# Antibody Fv contacts with a Collinsella DUF3310 protein

The target is a DUF3310 domain-containing protein from Collinsella, of which this sequence may be a single domain. Its binding site is mostly helical and extends to the C-terminus.

Target sequence: MVDDSNVTAPPHYAGDGTVECRRAQLSMSAGYDRAACPSCVAHWALTAVKYLWRAPLKNGLQDYRKAREYLDYIIDYMEDEH

Starting Fv: VH: QVQLVQSGAEVKKPGSSVKVSCKASGGYISERATSWVRQAPGQGLEWMGWIAPLIEMANYAQKFQGRVIITADESSNTAYMELNSLKSEDTAVYYCAKTTRRSYDDPYLERIRGLAIWGQGTMVTVSS VL: DIVLTQTPLSLPVSLGDQASISCRSSQSLLNKTGNSLLHWYLQKPGQSPKLLIYKASYRLSGVPDRFSGSGSGTDFTLKISRVEAEDLGVYFCSQMRFFSPTTFGAGTKLELK

The predicted pose of the binder on its target:
């Protein structure tokens, strides 16, 4: 059973009620698509934005640690690509 | 500084499985990949795989694909390596190790990229 | 898989000697930022491996300055300017890339004559 509060815009993703996290991610992904960003980098970057977006409203410090981990792996991947 | 403490030595029969644990203290098991490396008696080091729990990835050496399962449990701050269908050639010391970087001396050296932290090793003996 | 070939496999020394250990990679280990992703470990008898040098030439904190790493791309050298008793053991080179299998050299045993 899907929880309606989690499907229809949980408070920690709602933003100002006009721009919610998923809409911001959609806008970001359009720019990444135009740059031909590798799909794993785009996925990790969008996921990091999710954790940054919700951090003070959900898991606090742990969400910032998650965001940092994604960024570190993006950097590792980009440095290793040859 | 993160420390890794592994479970104790095990003696196993051929065909059975072993699950070695690797508990972190002074840091989180889930931050940075945790790698597993083994060393047969008198032999060199052999990489088995790693897990990066926060990005939901694991990667295994081809030799062990299908026999090894690497997991992590954040609530116990512990990583695990399970090796199935044991053979006598699986007799080795098994290490967990982490790629956790540390550079306090130079702000431009942000990442070590090598295995900086190692567990004490777990001897697994497979004999009939 | 990237093959790392270490030479020599055994290196007998007297205390105070200079020691030199070679590692050659079957493929370039150079990344986009100009770093070579090659690392050196020491394993003393009965102990876990210990990282000494990362990215070819950077000493991990606490490693004595008598250890130096050099090389780039495919050919790498670890030097010990004056061998001490605590330096005895087996030295491994290793390469690590994200998304690629990690590999190790076969090891070089530094031992007393």
């Amino acid at each position: 059973m899907v929880d309606d509060s989690n499907v229809t815009a949980p408070p920690h993703y709602a933003g100002d009620g006009t721009v919610e996290c998923r809409r911001a991610q959609l806008s970001m992904s359009a720019g990444y698509d135009r740059a031909a960003c590798p799909s794993c980098v785009a996925h990790w970057a969008l996921t990091a934005v999710k954790y940054l977006w919700r951090a003070p409203l959900k898991n606090g410090l742990q969400d910032y640690r998650k965001a940092r981990e994604y960024l570190d792996y993006i950097i590792d991947y980009m440095e290793d690509e040859h | 500084q993160v420390q890794l403490v592994q479970s104790g030595a095990e003696v196993k029969k051929p065909g059975s499985s072993v699950k070695v644990s690797c508990k972190a203290s002074g840091g989180y098991i889930s931050e940075r990949a945790t790698s597993w490396v083994r060393q047969a008696p008198g032999q060199g080091l052999e990489w088995m795989g790693w897990i990066a729990p926060l990005i939901e990835m694991a990667n295994y050496a081809q030799k062990f694909q299908g026999r090894v399962i690497i997991t992590a449990d954040e609530s116990s701050n512990t990583a695990y390596m399970e090796l199935n269908s044991l053979k006598s050639e699986d007799t080795a010391v098994y290490y967990c190790a982490k790629t956790t970087r540390r550079s306090y001396d130079d702000p431009y050296l942000e990442r070590i990229r090598g295995l900086a932290i190692w567990g004490q090793g777990t001897m697994v003996t497979v004999s009939s | 898989d990237i093959v790392l070939t270490q030479t020599p496999l055994s290196l007998p020394v007297s205390l105070g000697d200079q020691a030199s250990i070679s590692c050659r990679s079957s493929q370039s280990l150079l990344n986009k930022t100009g770093n070579s992703l090659l690392h050196w470990y020491l394993q003393k008898p009965g102990q876990s491996p210990k990282l000494l040098i990362y990215k070819a030439s950077y000493r991990l904190s606490g490693v004595p300055d008598r250890f130096s790493g050099s090389g780039s791309g495919t050919d790498f050298t670890l030097k010990i300017s004056r061998v001490e008793a605590e330096d005895l053991g087996v030295y491994f080179c290793s390469q690590m890339r994200f998304f690629s299998p990690t590999t190790f050299g076969a090891g070089t045993k530094l031992e007393l004559k």

Numbering is sequential along each chain. Antibody residues are marked VH or VL, and unmarked residues belong to the target. The site includes a basic patch (R65, K66, R68), a run of acids (E69, D72, D76, E79, D80) and several aromatics (W44, Y70, Y73, Y77).

All structures, and all verdicts on whether binding rises, falls or holds, come from computation rather than measurement. Each variant is compared with the baseline, the best design up to that point.

## The acidic face and C-terminus

The first variant combines VL K32N and VL R97S. VL K32, in CDR-L1, shares a backbone hydrogen bond with E79 and rests against E81 and H82, while VL R97, in CDR-L3, only grazes D80. The variant is predicted to bind better and becomes the baseline. VL N32 keeps the backbone bond, packs against E79 and adds hydrogen bonds to the backbone of M78 and E81; VL S97 remains peripheral. The amide may suit the exposed carbonyls at the helix end, although neither mutation is tested alone.

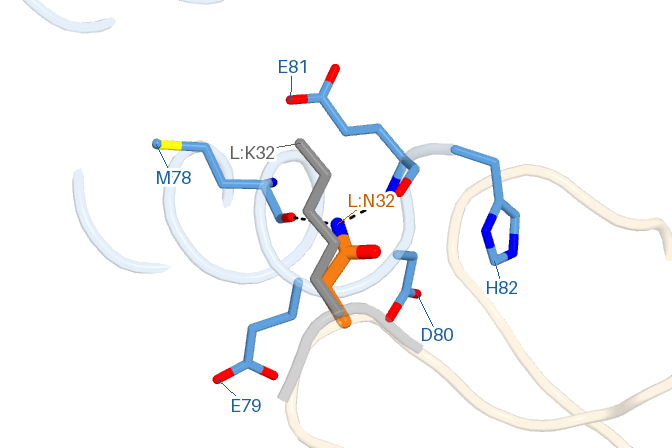
VL K32N beside target M78 to H82, with the old side chain gray, the new one orange and target residues blue. The close-ups each come from a single predicted structure, whose polar contacts are dashed; some don't hold up in repeat predictions, and the text doesn't count them.

VH R111W replaces a CDR-H3 arginine that forms salt bridges with D76 and E79. Predicted binding is about the same, and the baseline stands. The tryptophan packs against D72 and hydrogen-bonds to it, perhaps offsetting the lost charge pairs.

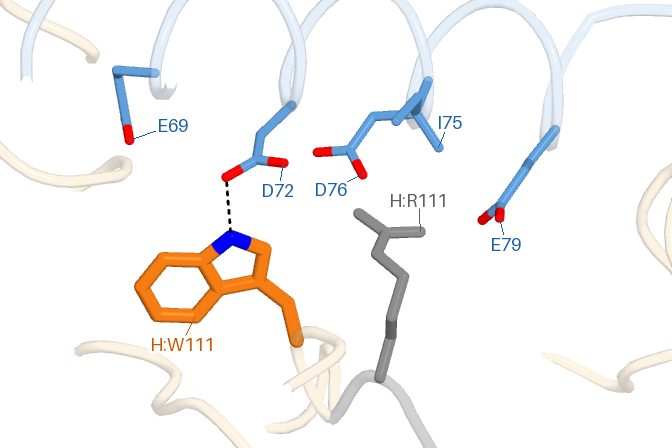
VH R111W with target E69, D72, I75, D76 and E79.

Two positions along, VH R113Y alters an arginine that bridges to D76, E79 and D80. This variant is inferior by the score and is dropped. Tyrosine makes just a hydrogen bond to E79, and VL N31 loses its bond to D80. A neutral ring is probably a poor substitute for a cation amid clustered carboxylates.

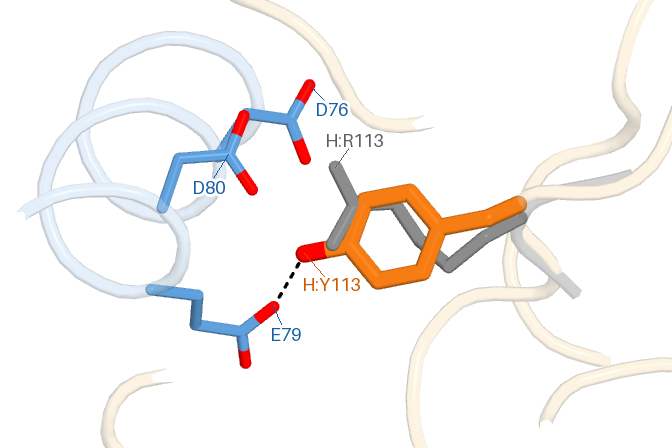
VH R113Y with target D76, E79 and D80.

VH R101H changes another CDR-H3 arginine, which pairs with E69 and D72 but also lies against the like-charged R68. The score is essentially level, so arginine stays. Histidine hydrogen-bonds to both acids and packs against R68 and D72. Relief of repulsion may balance the loss of salt bridges.

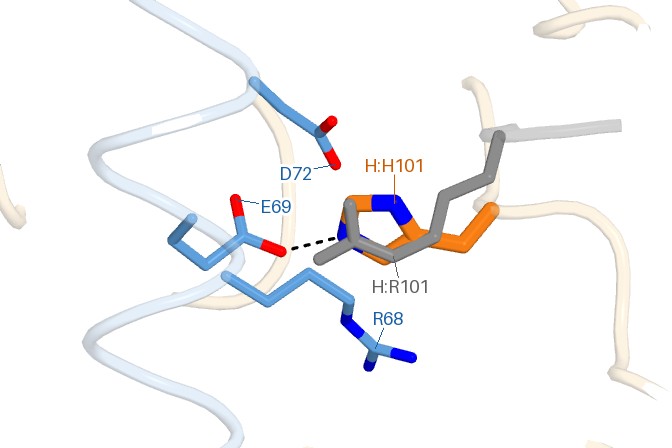
VH R101H with target R68, E69 and D72.

In CDR-L1, VL N31H replaces an asparagine that lies against E79 and hydrogen-bonds to D80. It is predicted to bind worse and is not kept. Histidine still bonds to D80, but neighbouring VL N32 loses its packing and backbone-to-backbone bond with E79. The larger ring may nudge the loop out of place.

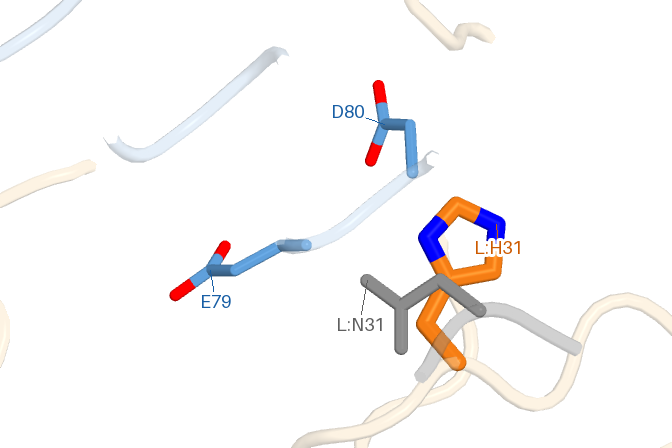
VL N31H with target E79 and D80.

The next variant pairs VH R101Y with VL L30K. The arginine contacts R68, E69 and D72 as before, and the leucine only brushes H82. Predicted binding hardly moves, and neither mutation is retained. VH Y101 packs against and hydrogen-bonds to D72, while VL K30 stays marginal. Together with the histidine result, this suggests that VH position 101 can do without a positive charge.

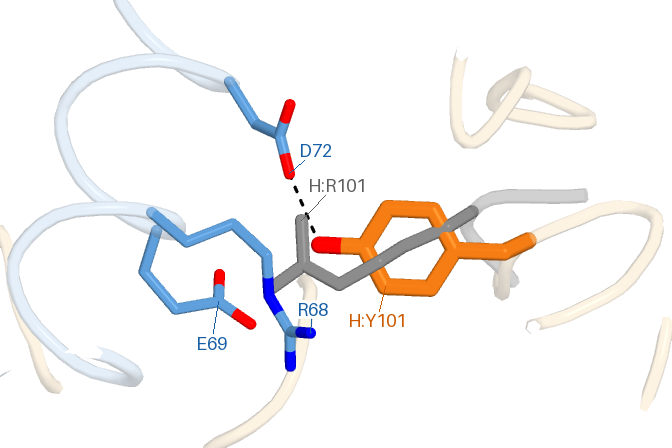
VH R101Y with target R68, E69 and D72.

## The basic patch and the rim of the site

VH S30D changes a CDR-H1 serine that scarcely reaches E69. The variant is superior by the score and is carried forward. Aspartate forms a salt bridge with R65; VH L54 also gains packing against R65, and framework residue VH E74 hydrogen-bonds to Q62. The likely benefit is a complementary charge at a previously little-used position facing the basic patch.

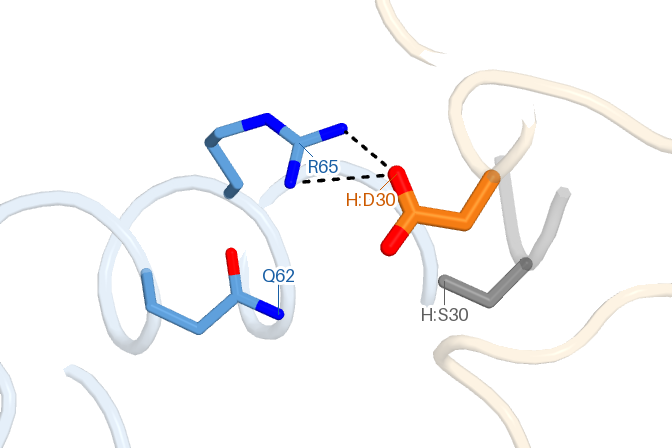
VH S30D with target Q62 and R65.

VH L54T shortens a CDR-H2 leucine that lies across R65, K66 and E69. With no appreciable change in predicted binding, leucine remains. Threonine gives up R65 but keeps K66 and E69, and adds packing and a backbone hydrogen bond with Y70. These changes plausibly cancel.

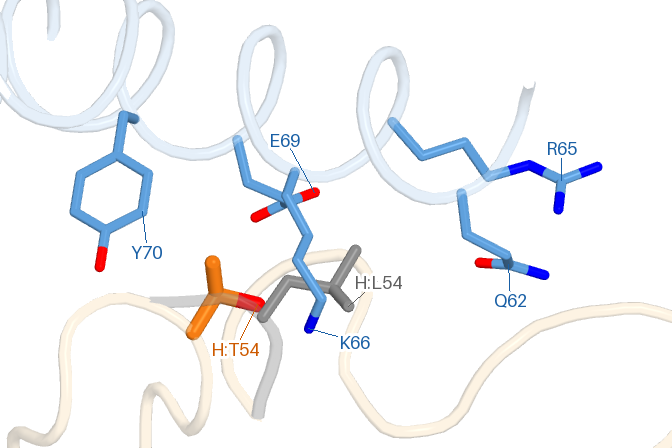
VH L54T with target Q62, R65, K66, E69 and Y70.

VL L37P affects a CDR-L1 residue with only a glancing contact to D80. The variant is predicted to bind worse and is discarded. Proline makes no consistent target contact, and VL N32 stops packing against E79, though VL L30 and VL N31 gain hydrogen bonds. Direct contacts explain little here; proline's restricted backbone may distort the loop.

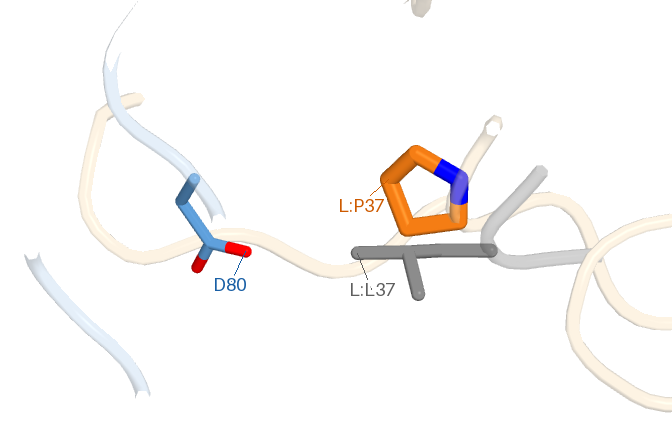
VL L37P with target D80.

VH R32N replaces a CDR-H1 arginine that has salt bridges to D72 and D76 and a backbone hydrogen bond to E69. It scores about the same and is not adopted. Asparagine preserves only the backbone bond. The salt bridges appear dispensable, possibly because CDR-H3 arginines already engage both acids.

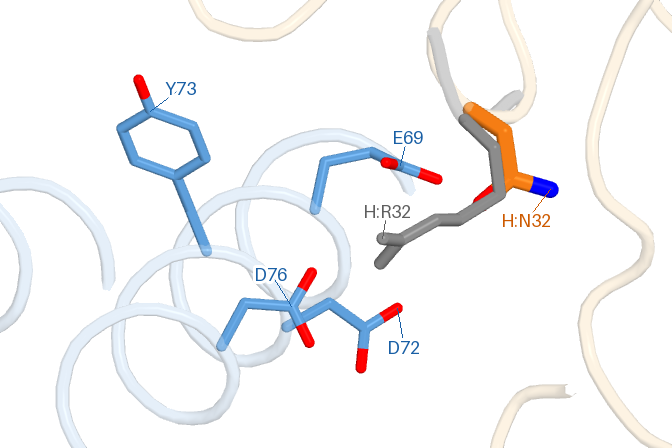
VH R32N with target E69, D72, Y73 and D76.

VL L30M revisits the leucine at the fringe of H82. Predicted binding is comparable, leaving the baseline as it is. Methionine is equally peripheral, consistent with this side chain contributing little.

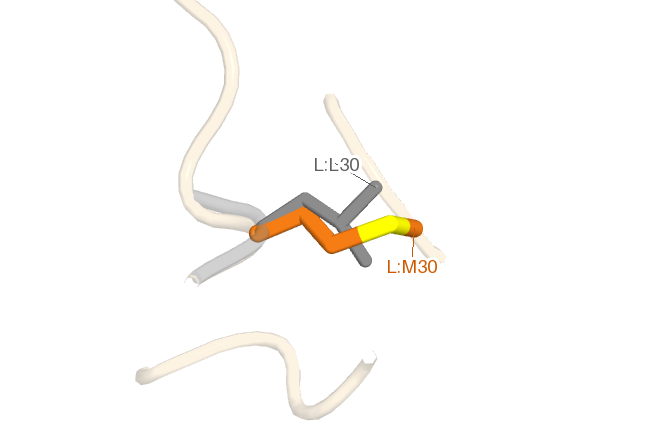
VL L30M, with no target residue near enough to be drawn.

VH R32K returns to the arginine that contacts E69, D72 and D76. The score again shows no clear difference, and arginine is retained. Lysine keeps the E69 backbone bond and the D72 bridge but loses D76. All three residues tried here make that backbone bond, which may matter more than their charge.

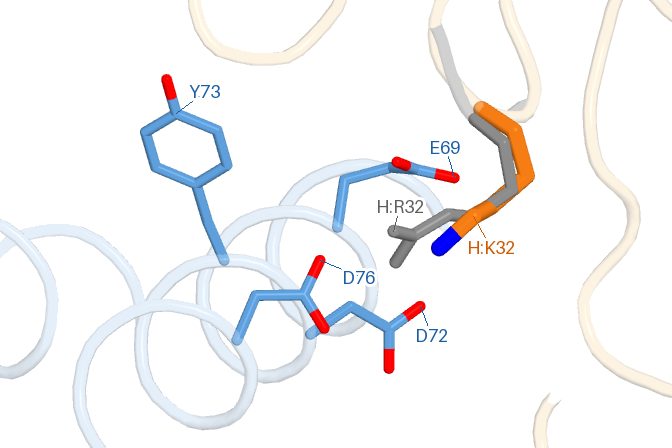
VH R32K with target E69, D72, Y73 and D76.

## The aromatic surface and the adjoining helix end

VH I55L changes a CDR-H2 isoleucine packed against E69, Y70 and Y73. This variant is predicted to bind better and becomes the baseline. Leucine keeps those contacts and adds a backbone hydrogen bond to Y70. VH M57 now packs against W44 and Y73, while VH A33 and VH A52 lose their contacts with Y73. Moving the side-chain branch away from the backbone may let the loop settle more closely on the aromatics.

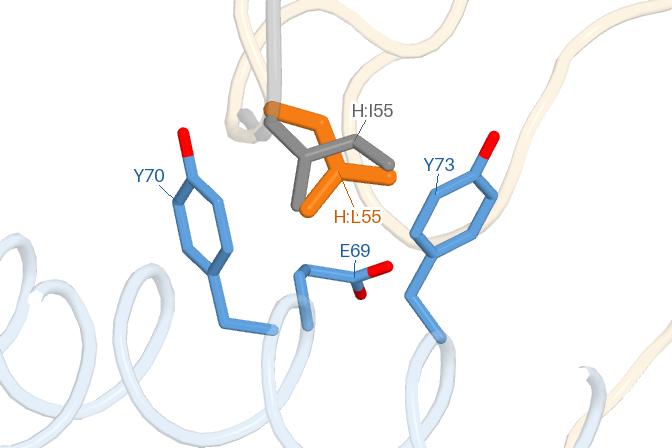
VH I55L with target E69, Y70 and Y73.

VL N32D alters the asparagine that hydrogen-bonds to the backbone of M78, E79 and E81. By the score it is far inferior, and it is set aside. Aspartate retains the packing and backbone-to-backbone bond with E79 but loses the side-chain bonds. Although similar in shape, it cannot donate hydrogen bonds to carbonyls, and its charge is probably repelled by the acidic helix end.

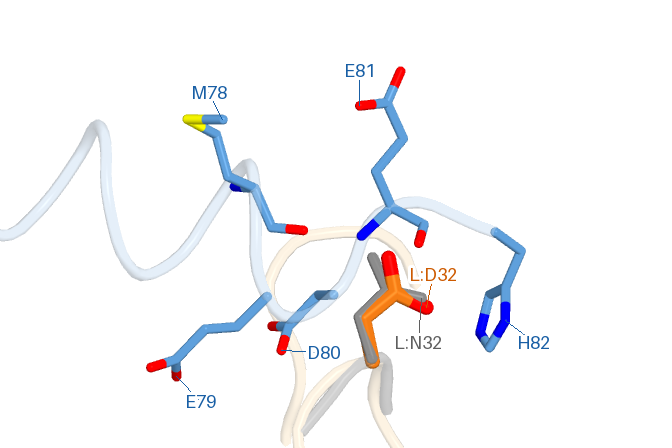
VL N32D with target M78 to H82.

VH L54G and VL S97N are introduced together. The leucine covers R65, K66 and E69, whereas the serine just skims D80. The pair is predicted to bind much worse, and neither is kept. Glycine makes only a backbone hydrogen bond to Y70, VH L55 loses its own bond there, and VL N97 remains marginal. Since threonine is tolerated at VH position 54, losing the side chain altogether is a plausible cause, but the two mutations cannot be separated.

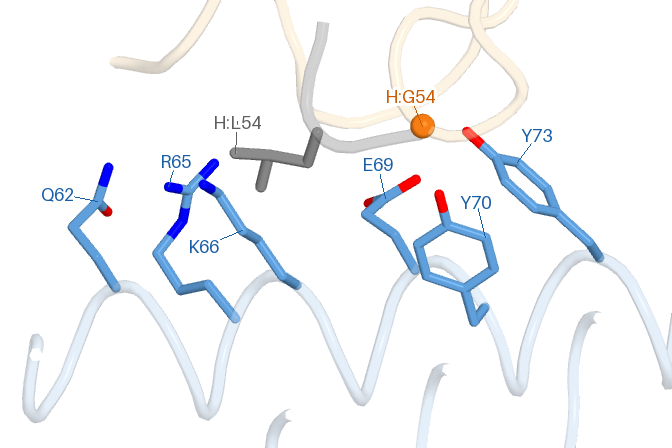
VH L54G with target Q62, R65, K66, E69, Y70 and Y73.

VL F98M replaces a CDR-L3 phenylalanine that packs against W44, Y73, D76, Y77 and D80, with a backbone hydrogen bond to D80. The variant is inferior by the score, so phenylalanine stays. Methionine holds all these contacts except W44, and VL N31 loses its contacts with D80. A flexible chain probably fills this aromatic surface less well than a flat ring.

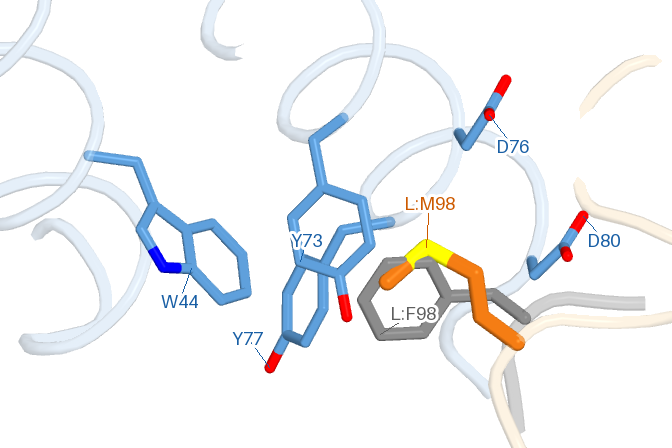
VL F98M with target W44, Y73, D76, Y77 and D80.

VL F98L puts leucine in place of the same broadly packed ring. Predicted binding is worse, and the baseline is unchanged. Leucine keeps the backbone bond but no longer packs against W44 or D80, and VL N31 again releases D80. Both substitutions miss W44, suggesting that ring size and shape matter beyond hydrophobicity.

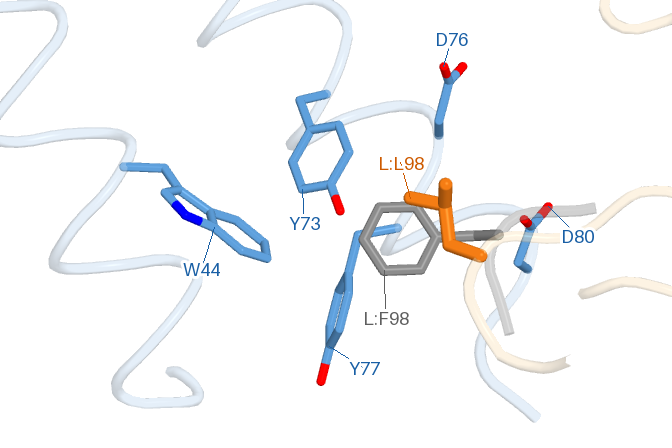
VL F98L with target W44, Y73, D76, Y77 and D80.

VH R113Y is now tested on the current baseline, where the arginine packs against D76 and bridges to D76, E79 and D80. It is predicted to bind far worse and is dropped. Tyrosine again bonds only to E79, and VL N31 loses its hydrogen bond to D80. A new bridge from VH R102 to E79 apparently cannot compensate. Losses in both backgrounds point to a need for charge at this position.

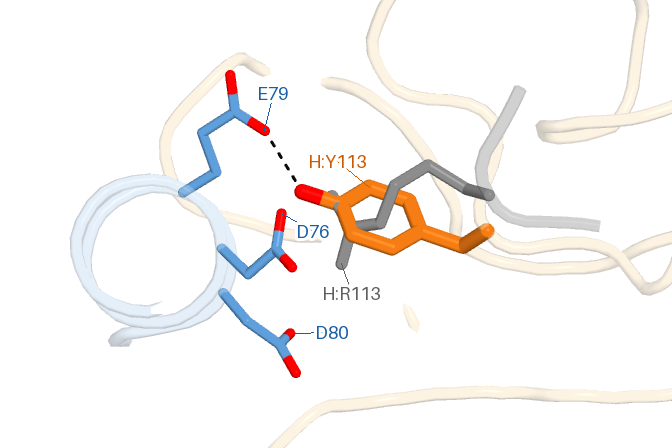
VH R113Y in the updated baseline, with target D76, E79 and D80.

## The complete interface

The best design carries VH S30D, VH I55L, VL K32N and VL R97S. It is predicted to bind far better than the starting Fv, and its interface is modelled with confidence.

Final Fv: VH: QVQLVQSGAEVKKPGSSVKVSCKASGGYIDERATSWVRQAPGQGLEWMGWIAPLLEMANYAQKFQGRVIITADESSNTAYMELNSLKSEDTAVYYCAKTTRRSYDDPYLERIRGLAIWGQGTMVTVSS VL: DIVLTQTPLSLPVSLGDQASISCRSSQSLLNNTGNSLLHWYLQKPGQSPKLLIYKASYRLSGVPDRFSGSGSGTDFTLKISRVEAEDLGVYFCSQMSFFSPTTFGAGTKLELK

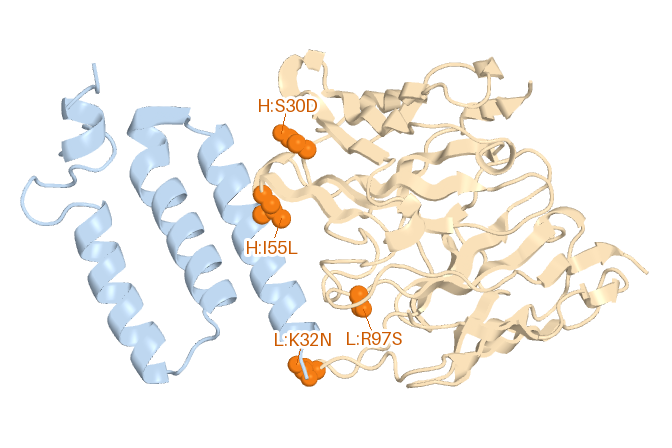
The final complex, with the target pale blue, the Fv pale orange and side chains that differ from the start as orange spheres.

The predictions favor an acid at VH 30 opposite R65 and an arginine at VH 113 among D76, E79 and D80. On the aromatic surface they favor leucine at VH 55 against Y70 and Y73, and phenylalanine at VL 98 spanning W44, Y73 and Y77. At the helix end, they favor compact, neutral asparagines at VL 31 and VL 32, bonding to D80 and the nearby backbone. VH 32, VH 101 and VH 111 each tolerate loss of charge, and VL 30 appears permissive.

The same predictions argue against an acid at VL 32, histidine at VL 31, proline at VL 37, tyrosine at VH 113 and aliphatic replacements at VL 98. Less certainly, they favor keeping a side chain at VH 54, where either leucine or threonine packs against K66 and E69.